The binder covered one face of a MoaD/ThiS family protein from Myxococcia, a surface formed by largely hydrophobic β-strands, a short helix near the N-terminus and the C-terminal tail, with charged side chains along its edge. The binder was an antibody Fv. All structures and binding effects described here were computed, and however plausible they appear, none was measured.

Target sequence: MAVFVVPPALEAELGQDVVRSDAPDVASLLAEVRLRLSVERQALLERGALLVNGRSIHRLRGLDTPLAPEDQVWLVFPAAGG

Starting design: VH: DVQLQESGPSLVKPSQTLSLTCSVTGDSISSGIWSWIRKFPGNRLEYMGFVFYTGFTIYNPSLKSRISITRDTSKNQYYLDLNSVTTEDTATYYCANLRRNYWGQGTLVTVSA VL: DIVLTQSPATLSVTPGNSVSLSCRASQSVDIDLHWYQQKSHESPRLLIKYASTLESGIPSRFSGSGSGTDFTLSINSVETEDFGMYFCQQRFYHLATFGGGTKLEIK

The predicted pose of the binder on its target:
């Protein structure tokens, strides 16, 4: 199963620090996670940068990036100049 | 009961590598995010970085060229190596898992010639 | 870097009185702002998580409020055991940062 590493901002609603999933790609994983969030928290999924195994999905296949077993997906919020 | 315990030298000479161990009992480091945090004289806290249980790391940019955080899941331990230390690295060092609210007792490391 | 600015740096209070401590973030951290107490020679003790949620085992005289950039820790009827350092911490961004702290001392 692939692993979504839950960012702190979503931890309270998801109730766990990782979500394991058989999702075949990043888009499918995010859809699964979105279903478990309030509308307010869903907006955070659009604000962050997505990494697969430490690489930005923009350097891969974007949301269509395939997921293998034990791949780790991170959602990180880069600080704006500060 | 979960316990995090820092161990390592209390005195390190300038230019050497500061190496600390966090021993974890009562929970497994095979999951979660495991951090190092330090407190300077004058009560300033600095988040140094973390290792995820897969080995993925993120470090404070101010330390990026000098810091390494690693783990050994078979020993249930994770480690801090801080290279090329100066007297400005004198601090109390804590291991922590912030999301689970685990903190070690802290260990004072003095960097002095 | 996310800077958390705490004020005041030192707060002198007579036990029984109520106080408020301020933490301001240089940019929004949403509700991902946490409050710790630290006494001499102890590890930080979590008081409030996610701006306003009281940690289990923490007395109800502690409360937190705010979102975005401006946050307040309130202590109703300060007790002698409450004196020490107080830190705010953000975890919204992938690296946590801490405020400079407020020292709560007896007047």
């Amino acid at each position: 199963m692939a692993v979504f590493v839950v960012p702190p901002a979503l931890e309270a609603e998801l109730g766990q620090d990782v979500v394991r999933s058989d999702a075949p790609d990043v888009a499918s994983l995010l859809a699964e996670v979105r279903l478990r969030l309030s509308v307010e928290r869903q907006a955070l999924l659009e604000r962050g940068a997505l990494l697969v195994n430490g690489r930005s999905i923009h350097r891969l296949r974007g949301l269509d990036t395939p997921l293998a077993p034990e791949d780790q997906v991170w959602l990180v919020f880069p600080a704006a100049g500060g | 009961d979960v316990q995090l315990q820092e161990s390592g030298p209390s005195l390190v000479k300038p230019s050497q590598t500061l190496s600390l161990t966090c021993s974890v009992t009562g929970d497994s480091i095979s999951s979660g995010i495991w951090s190092w945090i330090r407190k300077f004289p004058g009560n300033r806290l600095e988040y140094m970085g973390f290792v995820f249980y897969t080995g993925f790391t993120i470090y404070n940019p101010s330390l990026k060229s000098r810091i390494s955080i690693t783990r050994d899941t078979s020993k249930n331990q994770y480690y801090l190596d801080l290279n090329s230390v100066t007297t400005e690295d004198t601090a109390t060092y804590y291991c922590a898992n912030l999301r689970r609210n685990y903190w070690g007792q802290g260990t004072l490391v003095t960097v002095s010639a | 870097d996310i800077v958390l600015t705490q004020s005041p740096a030192t707060l002198s209070v007579t036990p029984g009185n109520s106080v408020s401590l301020s933490c301001r973030a240089s940019q929004s951290v949403d509700i991902d702002l946490h409050w710790y107490q630290q006494k001499s020679h102890e590890s930080p003790r979590l008081l409030i998580k996610y701006a306003s949620t009281l940690e289990s085992g923490i007395p109800s005289r502690f409360s937190g409020s705010g979102s975005g950039t401006d946050f307040t820790l309130s202590i109703n009827s300060v007790e002698t055991e409450d004196f020490g350092m107080y830190f705010c911490q953000q975890r919204f961004y992938h690296l946590a940062t801490f405020g400079g702290g407020t020292k709560l001392e007896i007047k």

Heavy- and light-chain residues carry the prefixes H: and L:, target residues carry none, and numbering is sequential along each chain rather than by an antibody scheme. In the starting model, CDR-H2 lay over Val5, Gln72 and Trp74, while CDR-H3 reached Glu11 and Asp17. The light chain covered Pro8, Ala9 and the stretch from Val76 to Ala80. Each variant was built on the running best, initially the starting design, and compared with it.

The variant H:F52L + H:F56T was predicted to be deleterious. Both CDR-H2 phenylalanines had rested on Trp74, with H:Phe52 also touching Val5 and H:Phe56 touching Gly54. The variant could not be placed reliably on the target. Smaller, nonaromatic side chains probably covered the tryptophan less well, although the two swaps could not be judged separately.

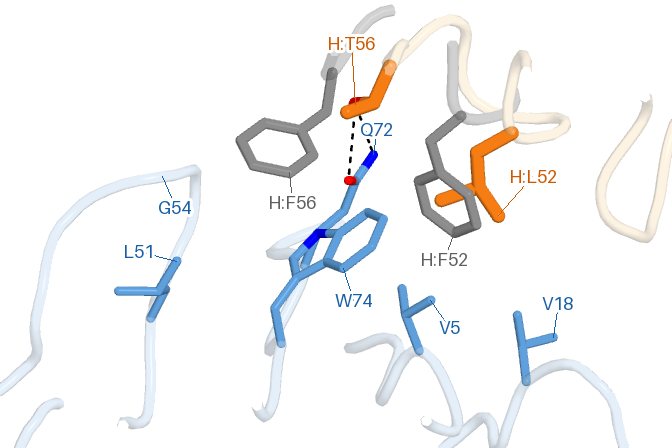
H:F52L + H:F56T near Val5, Gly54 and Trp74, with old side chains in gray, new ones in orange and target residues in blue. In every panel, a dashed line is a polar contact in that particular model; the text goes by what most predictions agree on, which may be fewer bonds.

With H:F50N + H:R99Q, computed binding went down. H:Phe50 had been another aromatic partner of Trp74. In CDR-H3, H:Arg99 had formed a salt bridge with Glu11, hydrogen-bonded to the Val6 backbone and touched Pro8. No dependable binding mode emerged, and the loss of either the ring or the charge could have been responsible.

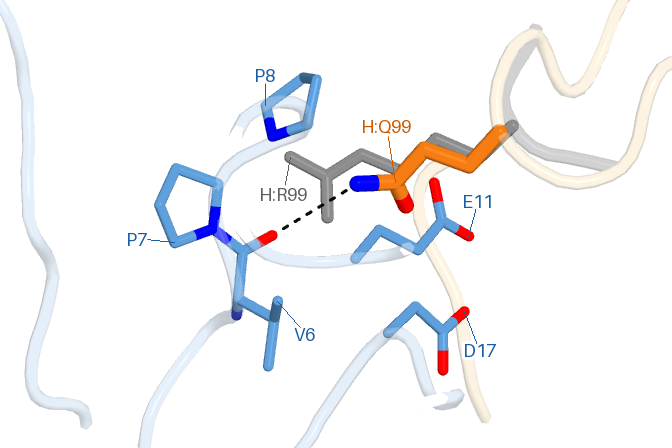
H:R99Q with Val6, Pro8, Glu11 and Asp17.

The single swap H:R100V also lowered computed binding. This CDR-H3 arginine had formed a salt bridge with Asp17, which valine cannot make. The variant's placement was uncertain, however, so it was unclear whether the cost came from that pairing or from a wider effect on the loop.

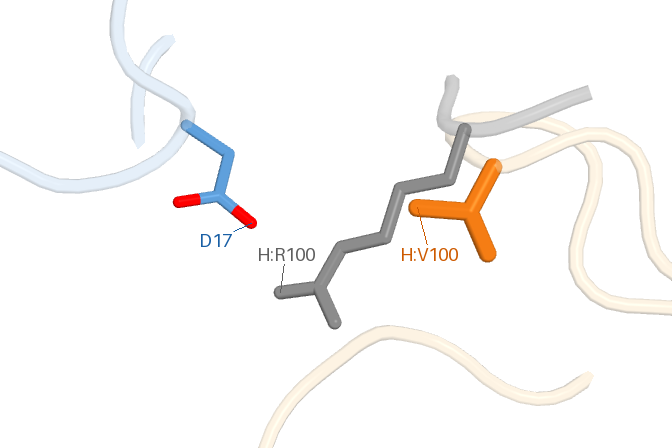
H:R100V beside Asp17.

H:R99K + L:Y93R was predicted to be deleterious. Lysine kept the charge of H:Arg99 but lacked the broad guanidinium group suited to engaging Glu11 and the Val6 backbone together. In CDR-L3, arginine put a charge where L:Tyr93 had lain against the nonpolar Phe77, Pro78 and Ala79. Either change might explain why the model settled on no clear arrangement.

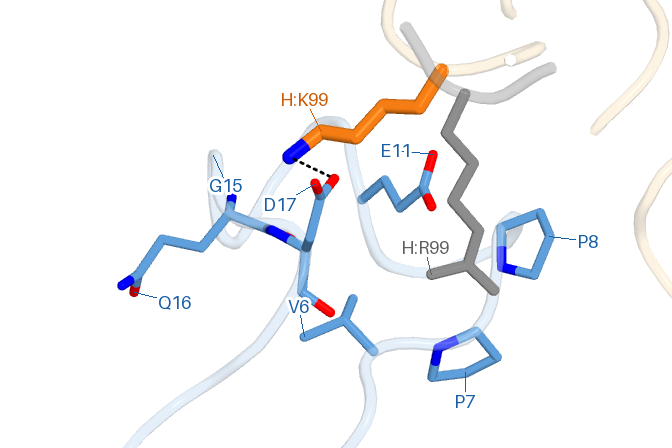
H:R99K with Val6, Pro8, Glu11 and Asp17.

Computed binding went up with L:D32M, which became the running best. In CDR-L1, the aspartate had touched Pro8 and hydrogen-bonded to the Ala9 backbone, whereas methionine made a nonpolar contact with Ala9. Elsewhere, L:His94 gained contacts with Pro7 and Trp74, while H:Arg99 left Pro8, L:Ile2 left Ala79 and L:Gln27 lost its hydrogen bond to the Ala80 backbone. An uncharged, flexible side chain probably suited this small helix, which carries the acidic Glu11, better than a carboxylate did.

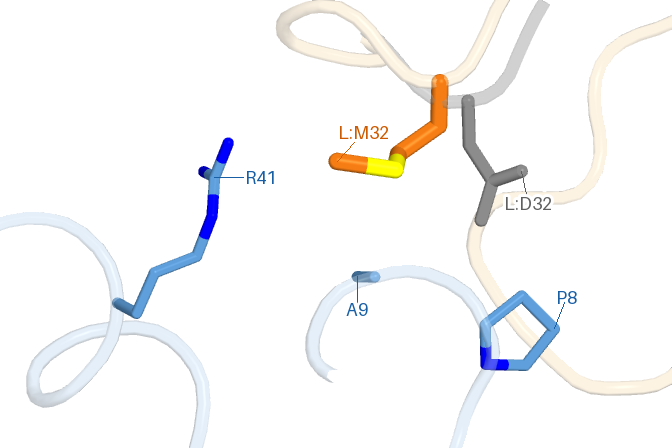
L:D32M with Pro8, Ala9 and Arg41.

For H:F52W + L:Y93K, computed binding fell sharply. H:Phe52 had by then been nestled among Val5, Val18, Gln72 and Trp74, and L:Tyr93 had leaned on Phe77. The variant yielded no trustworthy complex. The larger indole may have crowded its site, or lysine may have been a poor neighbor for Phe77.

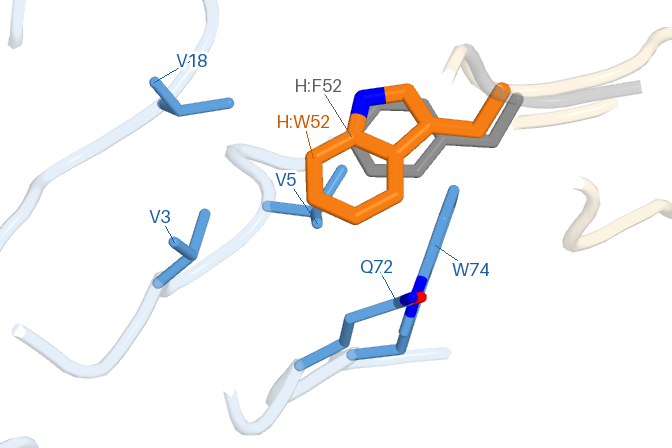
H:F52W with Val5, Val18, Gln72 and Trp74.

H:F52Y + H:T54S was predicted to be beneficial and was carried forward. H:Tyr52 kept the contacts with Val5, Gln72 and Trp74 but not Val18, and H:Ser54 retained the hydrogen bond to Gln72 without threonine's additional packing. H:Phe56 gained a contact with Leu51. The hydrogen bond from H:Tyr53 to Arg20, the contact of L:Phe92 with Arg47 and the salt bridge from H:Arg100 to Asp17 all disappeared, so that bridge was evidently not essential in itself. The two conservative swaps may have let CDR-H2 seat better, but neither was tested alone.

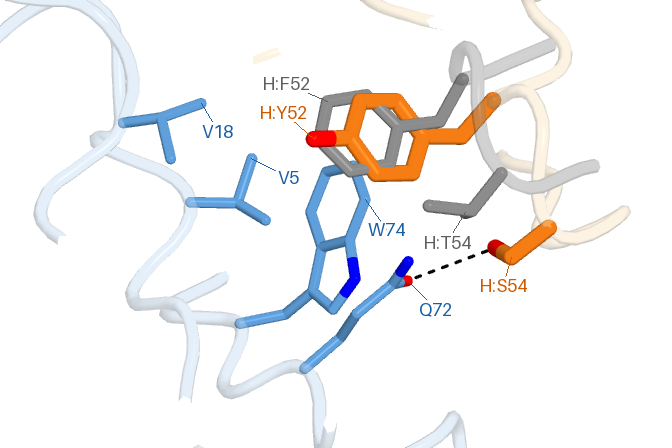
H:F52Y + H:T54S with Val5, Val18, Gln72 and Trp74.

Computed binding went down with H:T57K + L:D30E. Neither threonine nor lysine at H:57 made a lasting contact with the target, and L:Glu30 preserved the aspartate's packing and salt bridge with Arg41. A salt bridge that H:Arg99 had been making with Asp17 was lost, but the contacts at the swapped positions did not explain the decline.

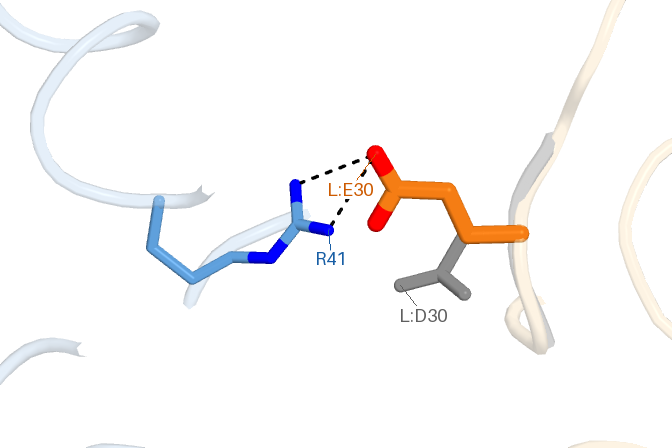
L:D30E beside Arg41.

The variant L:E55V + L:H94D was predicted to be deleterious. Position L:55 stayed clear of the target in both forms. L:His94 had touched Pro7, Pro8, Trp74 and Val76 and hydrogen-bonded to the Leu75 backbone, whereas aspartate kept only Val76 and added a backbone hydrogen bond with Phe77. H:Arg99 traded Asp17 for the Val6 backbone, and the light chain regained contacts with Ala79 and Ala80 while L:Phe92 lost a backbone hydrogen bond with Ala9. A short, charged side chain in the hydrophobic hollow around L:94 was the likelier cause, though the pairing left this unproven.

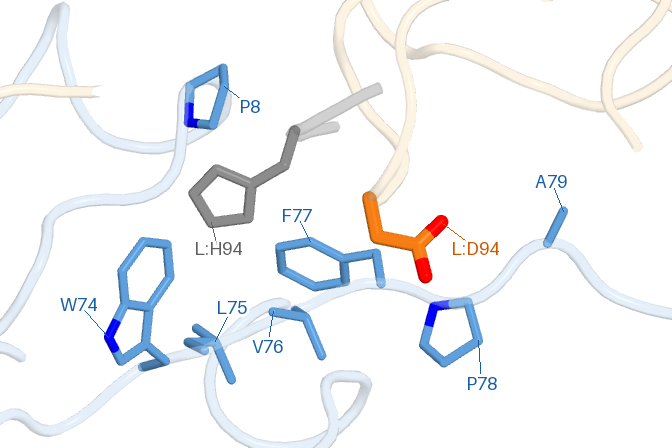
L:H94D with Pro8, Trp74, Val76 and Phe77.

H:F56E alone produced a large drop in computed binding. The phenylalanine had covered Leu51, Gly54 and Trp74, and with glutamate the binder had no well-defined position. The swap removed a flat ring and brought a charge to a patch with no evident partner for it, both of which were probably costly.

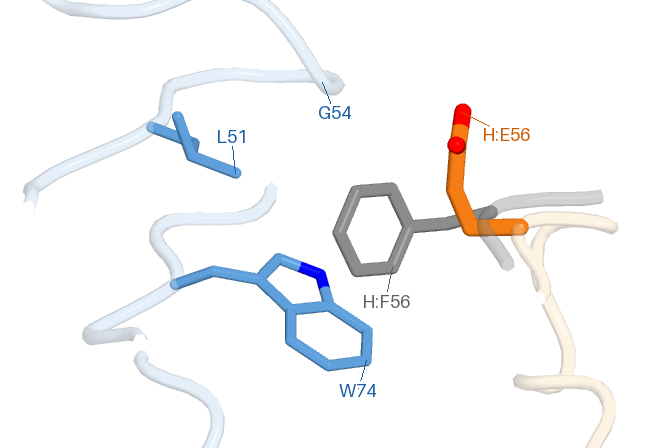
H:F56E with Leu51, Gly54 and Trp74.

H:S54G + L:Y93K was predicted to be strongly deleterious. Glycine removed the hydroxyl that had bonded to Gln72 and may have loosened CDR-H2, while lysine again replaced the ring next to Phe77. The resulting complex was too uncertain to interpret. Every variant with a positive charge at L:93 had fared worse, but each had also carried a heavy-chain swap.

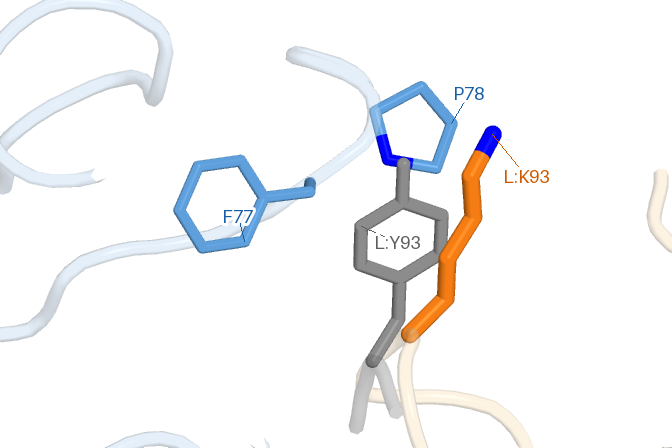
L:Y93K near Phe77 and Pro78, with the variant superimposed on the earlier design's pose.

Computed binding went down steeply with H:Y53F + L:R91K. H:Tyr53 had hydrogen-bonded to Gln72, and phenylalanine, lacking the hydroxyl, made no persistent contact. L:Lys91 still touched Pro8 but did not reproduce the arginine's salt bridge with Glu11. Contacts of H:Arg99 with Glu11 and L:His94 with Pro8 also lapsed, while L:Tyr93 gained a hydrogen bond to Arg47. Weakening polar interactions on both sides of the interface plausibly accounted for the fall, in unknown proportions.

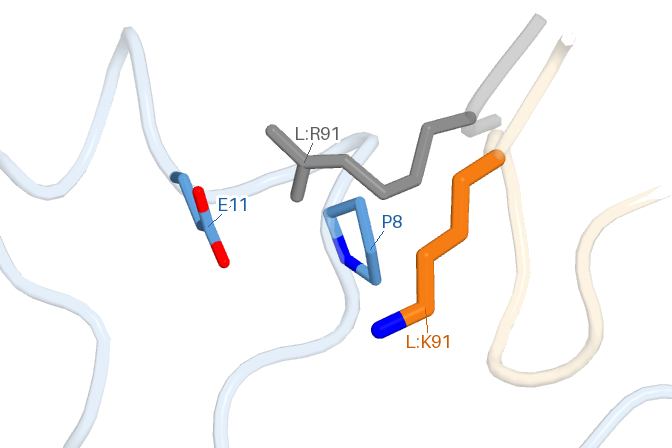
L:R91K with Pro8 and Glu11.

The pair H:I33E + L:H94Y raised computed binding and became the running best. In CDR-H1, H:Ile33 had touched Trp74, whereas glutamate had no steady partner. L:Tyr94 kept the histidine's contacts with Pro7, Pro8, Trp74 and Val76 but gave up the hydrogen bond to Leu75. L:Met32 and L:Tyr50 moved against Glu11, and H:Arg99 lost its packing there while regaining the hydrogen bond to Val6. The larger ring may have filled the hollow more fully, but the gain could not be assigned to either swap.

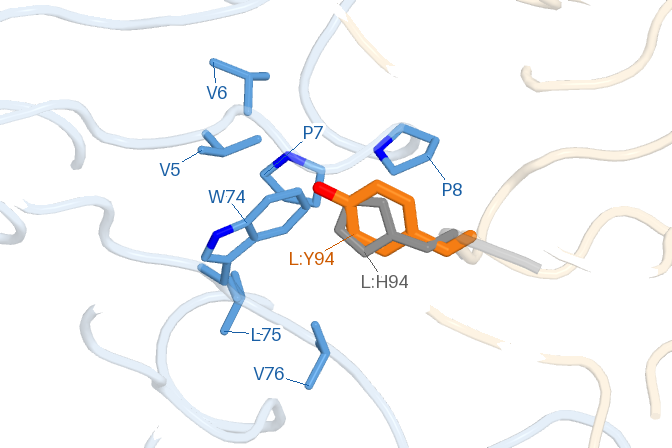
L:H94Y with Pro7, Pro8, Trp74, Leu75 and Val76.

H:F56L was predicted to be highly deleterious. The contacts of H:Phe56 with Leu51, Gly54 and Trp74 gave way to a complex that could not be modelled with confidence. Because leucine is also nonpolar, hydrophobicity alone appeared insufficient at this position.

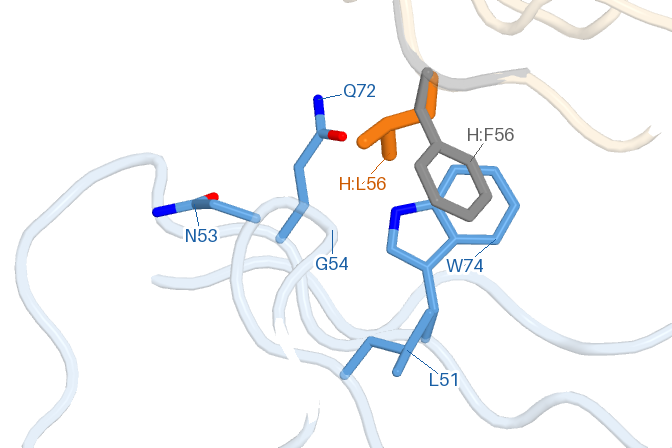
H:F56L near Leu51, Gly54 and Trp74, with the variant overlaid on the earlier design's pose.

With L:Y93V, computed binding went up, and the swap was retained. Tyrosine had touched Phe77 and hydrogen-bonded to Arg47, and valine kept only the Phe77 contact. The salt bridge from H:Arg99 to Asp17 and the packing of L:Asp30 against Arg41 were also lost. These losses did not explain the improvement, but they suggested that a compact hydrophobic side chain was enough beside Phe77.

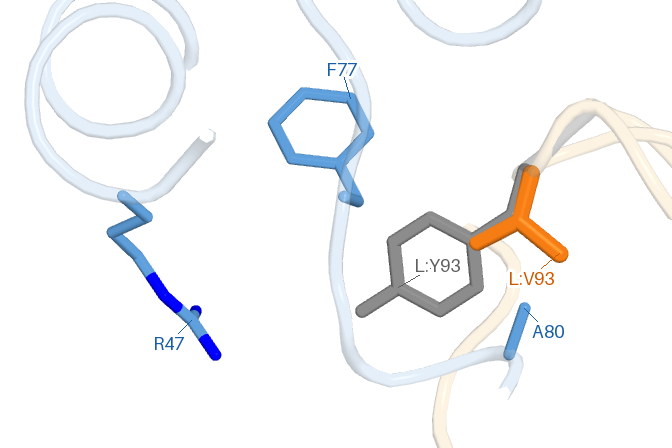
L:Y93V with Arg47, Phe77 and Ala80.

H:F56I caused a large decrease in computed binding. Isoleucine still reached Trp74 but no longer met Leu51 or Gly54. H:Ile58 and L:Tyr94 both lost Val76, and L:Phe92 lost its backbone hydrogen bond with Ala9. Renewed interactions of H:Arg100 with Asp17 and L:Gln27 with Ala80 did not compensate. The shorter, branched side chain apparently could not span the patch, and the disturbance seemed to spread across the interface.

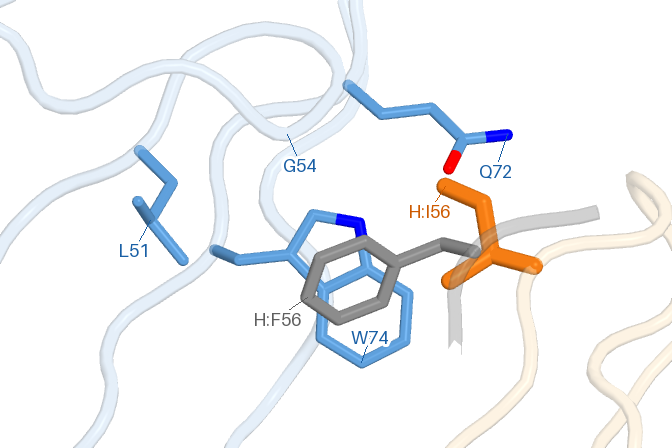
H:F56I with Leu51, Gly54 and Trp74.

H:F56L, now in the background containing L:Val93, was again predicted to be strongly deleterious. As before, no credible binding mode remained once the ring over Leu51, Gly54 and Trp74 was gone, supporting a need for its flat shape and reach.

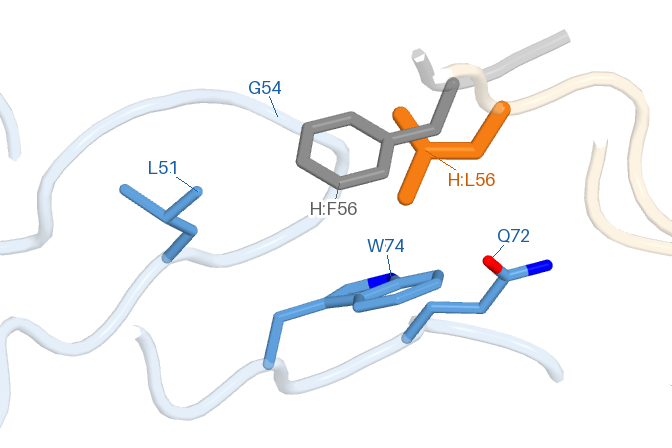
H:F56L with Leu51, Gly54, Gln72 and Trp74.

For H:F56W + L:F92K, computed binding dropped markedly. Tryptophan kept an aromatic ring over the Leu51 patch but enlarged it. Lysine replaced L:Phe92, which had lain against Ala9 and Leu44 and shared a backbone hydrogen bond with Ala9. The variant's position on the target was unresolved, so excess bulk at H:56 could not be distinguished from an ill-suited charge at L:92.

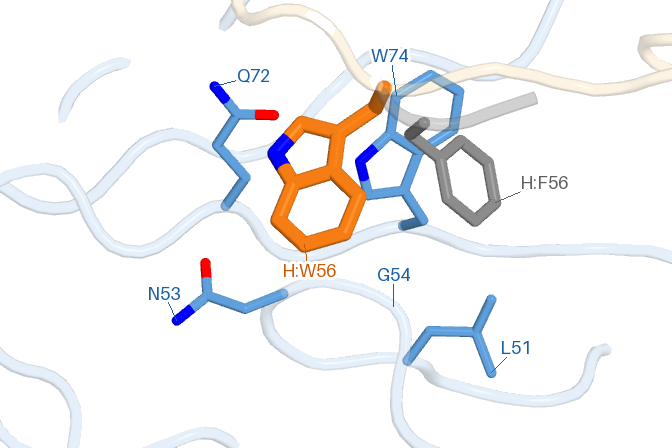
H:F56W with Leu51, Gly54 and Trp74.

The best design overall carried H:I33E + H:F52Y + H:T54S + L:D32M + L:Y93V + L:H94Y. Its predicted binding was far better than that of the starting design, and its interface was modelled with confidence.

Final design: VH: DVQLQESGPSLVKPSQTLSLTCSVTGDSISSGEWSWIRKFPGNRLEYMGFVYYSGFTIYNPSLKSRISITRDTSKNQYYLDLNSVTTEDTATYYCANLRRNYWGQGTLVTVSA VL: DIVLTQSPATLSVTPGNSVSLSCRASQSVDIMLHWYQQKSHESPRLLIKYASTLESGIPSRFSGSGSGTDFTLSINSVETEDFGMYFCQQRFVYLATFGGGTKLEIK

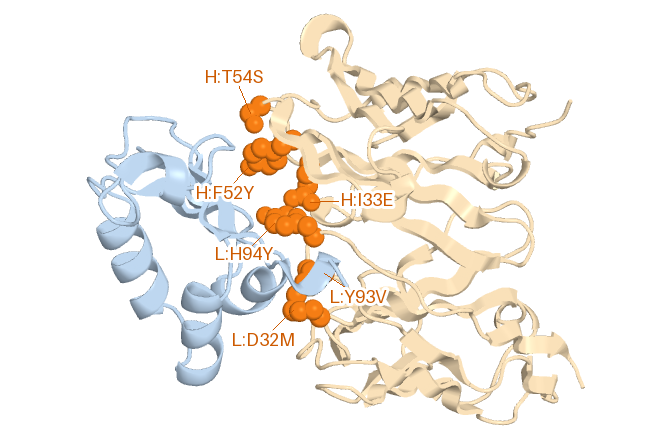
The whole final complex, with the target in pale blue, the binder in pale orange and side chains that differ from the start as orange spheres.

Taken together, the predictions favored an aromatic cluster around Trp74, made of H:Phe50, H:Tyr52, H:Phe56 and L:Tyr94. The clearest requirement was phenylalanine at H:56, spanning Leu51, Gly54 and Trp74. Nonpolar side chains were favored around this core, with methionine at L:32 against the Ala9 helix and valine at L:93 against Phe77 each supported by a single swap. The best model also kept L:Phe92 on Ala9 and Leu44, H:Ile58 on Val76 and L:Arg91 on Pro8. Its polar anchors were hydroxyl-bearing residues at H:53 and H:54 for Gln72, arginine at H:99 for Glu11 and the Val6 backbone, and an acidic residue at L:30 for Arg41.

The predictions argued against aliphatic or acidic side chains at H:56 and valine at H:100. On the weaker evidence of paired swaps, they also disfavored charges at L:92, L:93 and L:94, leucine or tryptophan at H:52, lysine in place of arginine at H:99 or L:91, and removal of the hydroxyls facing Gln72.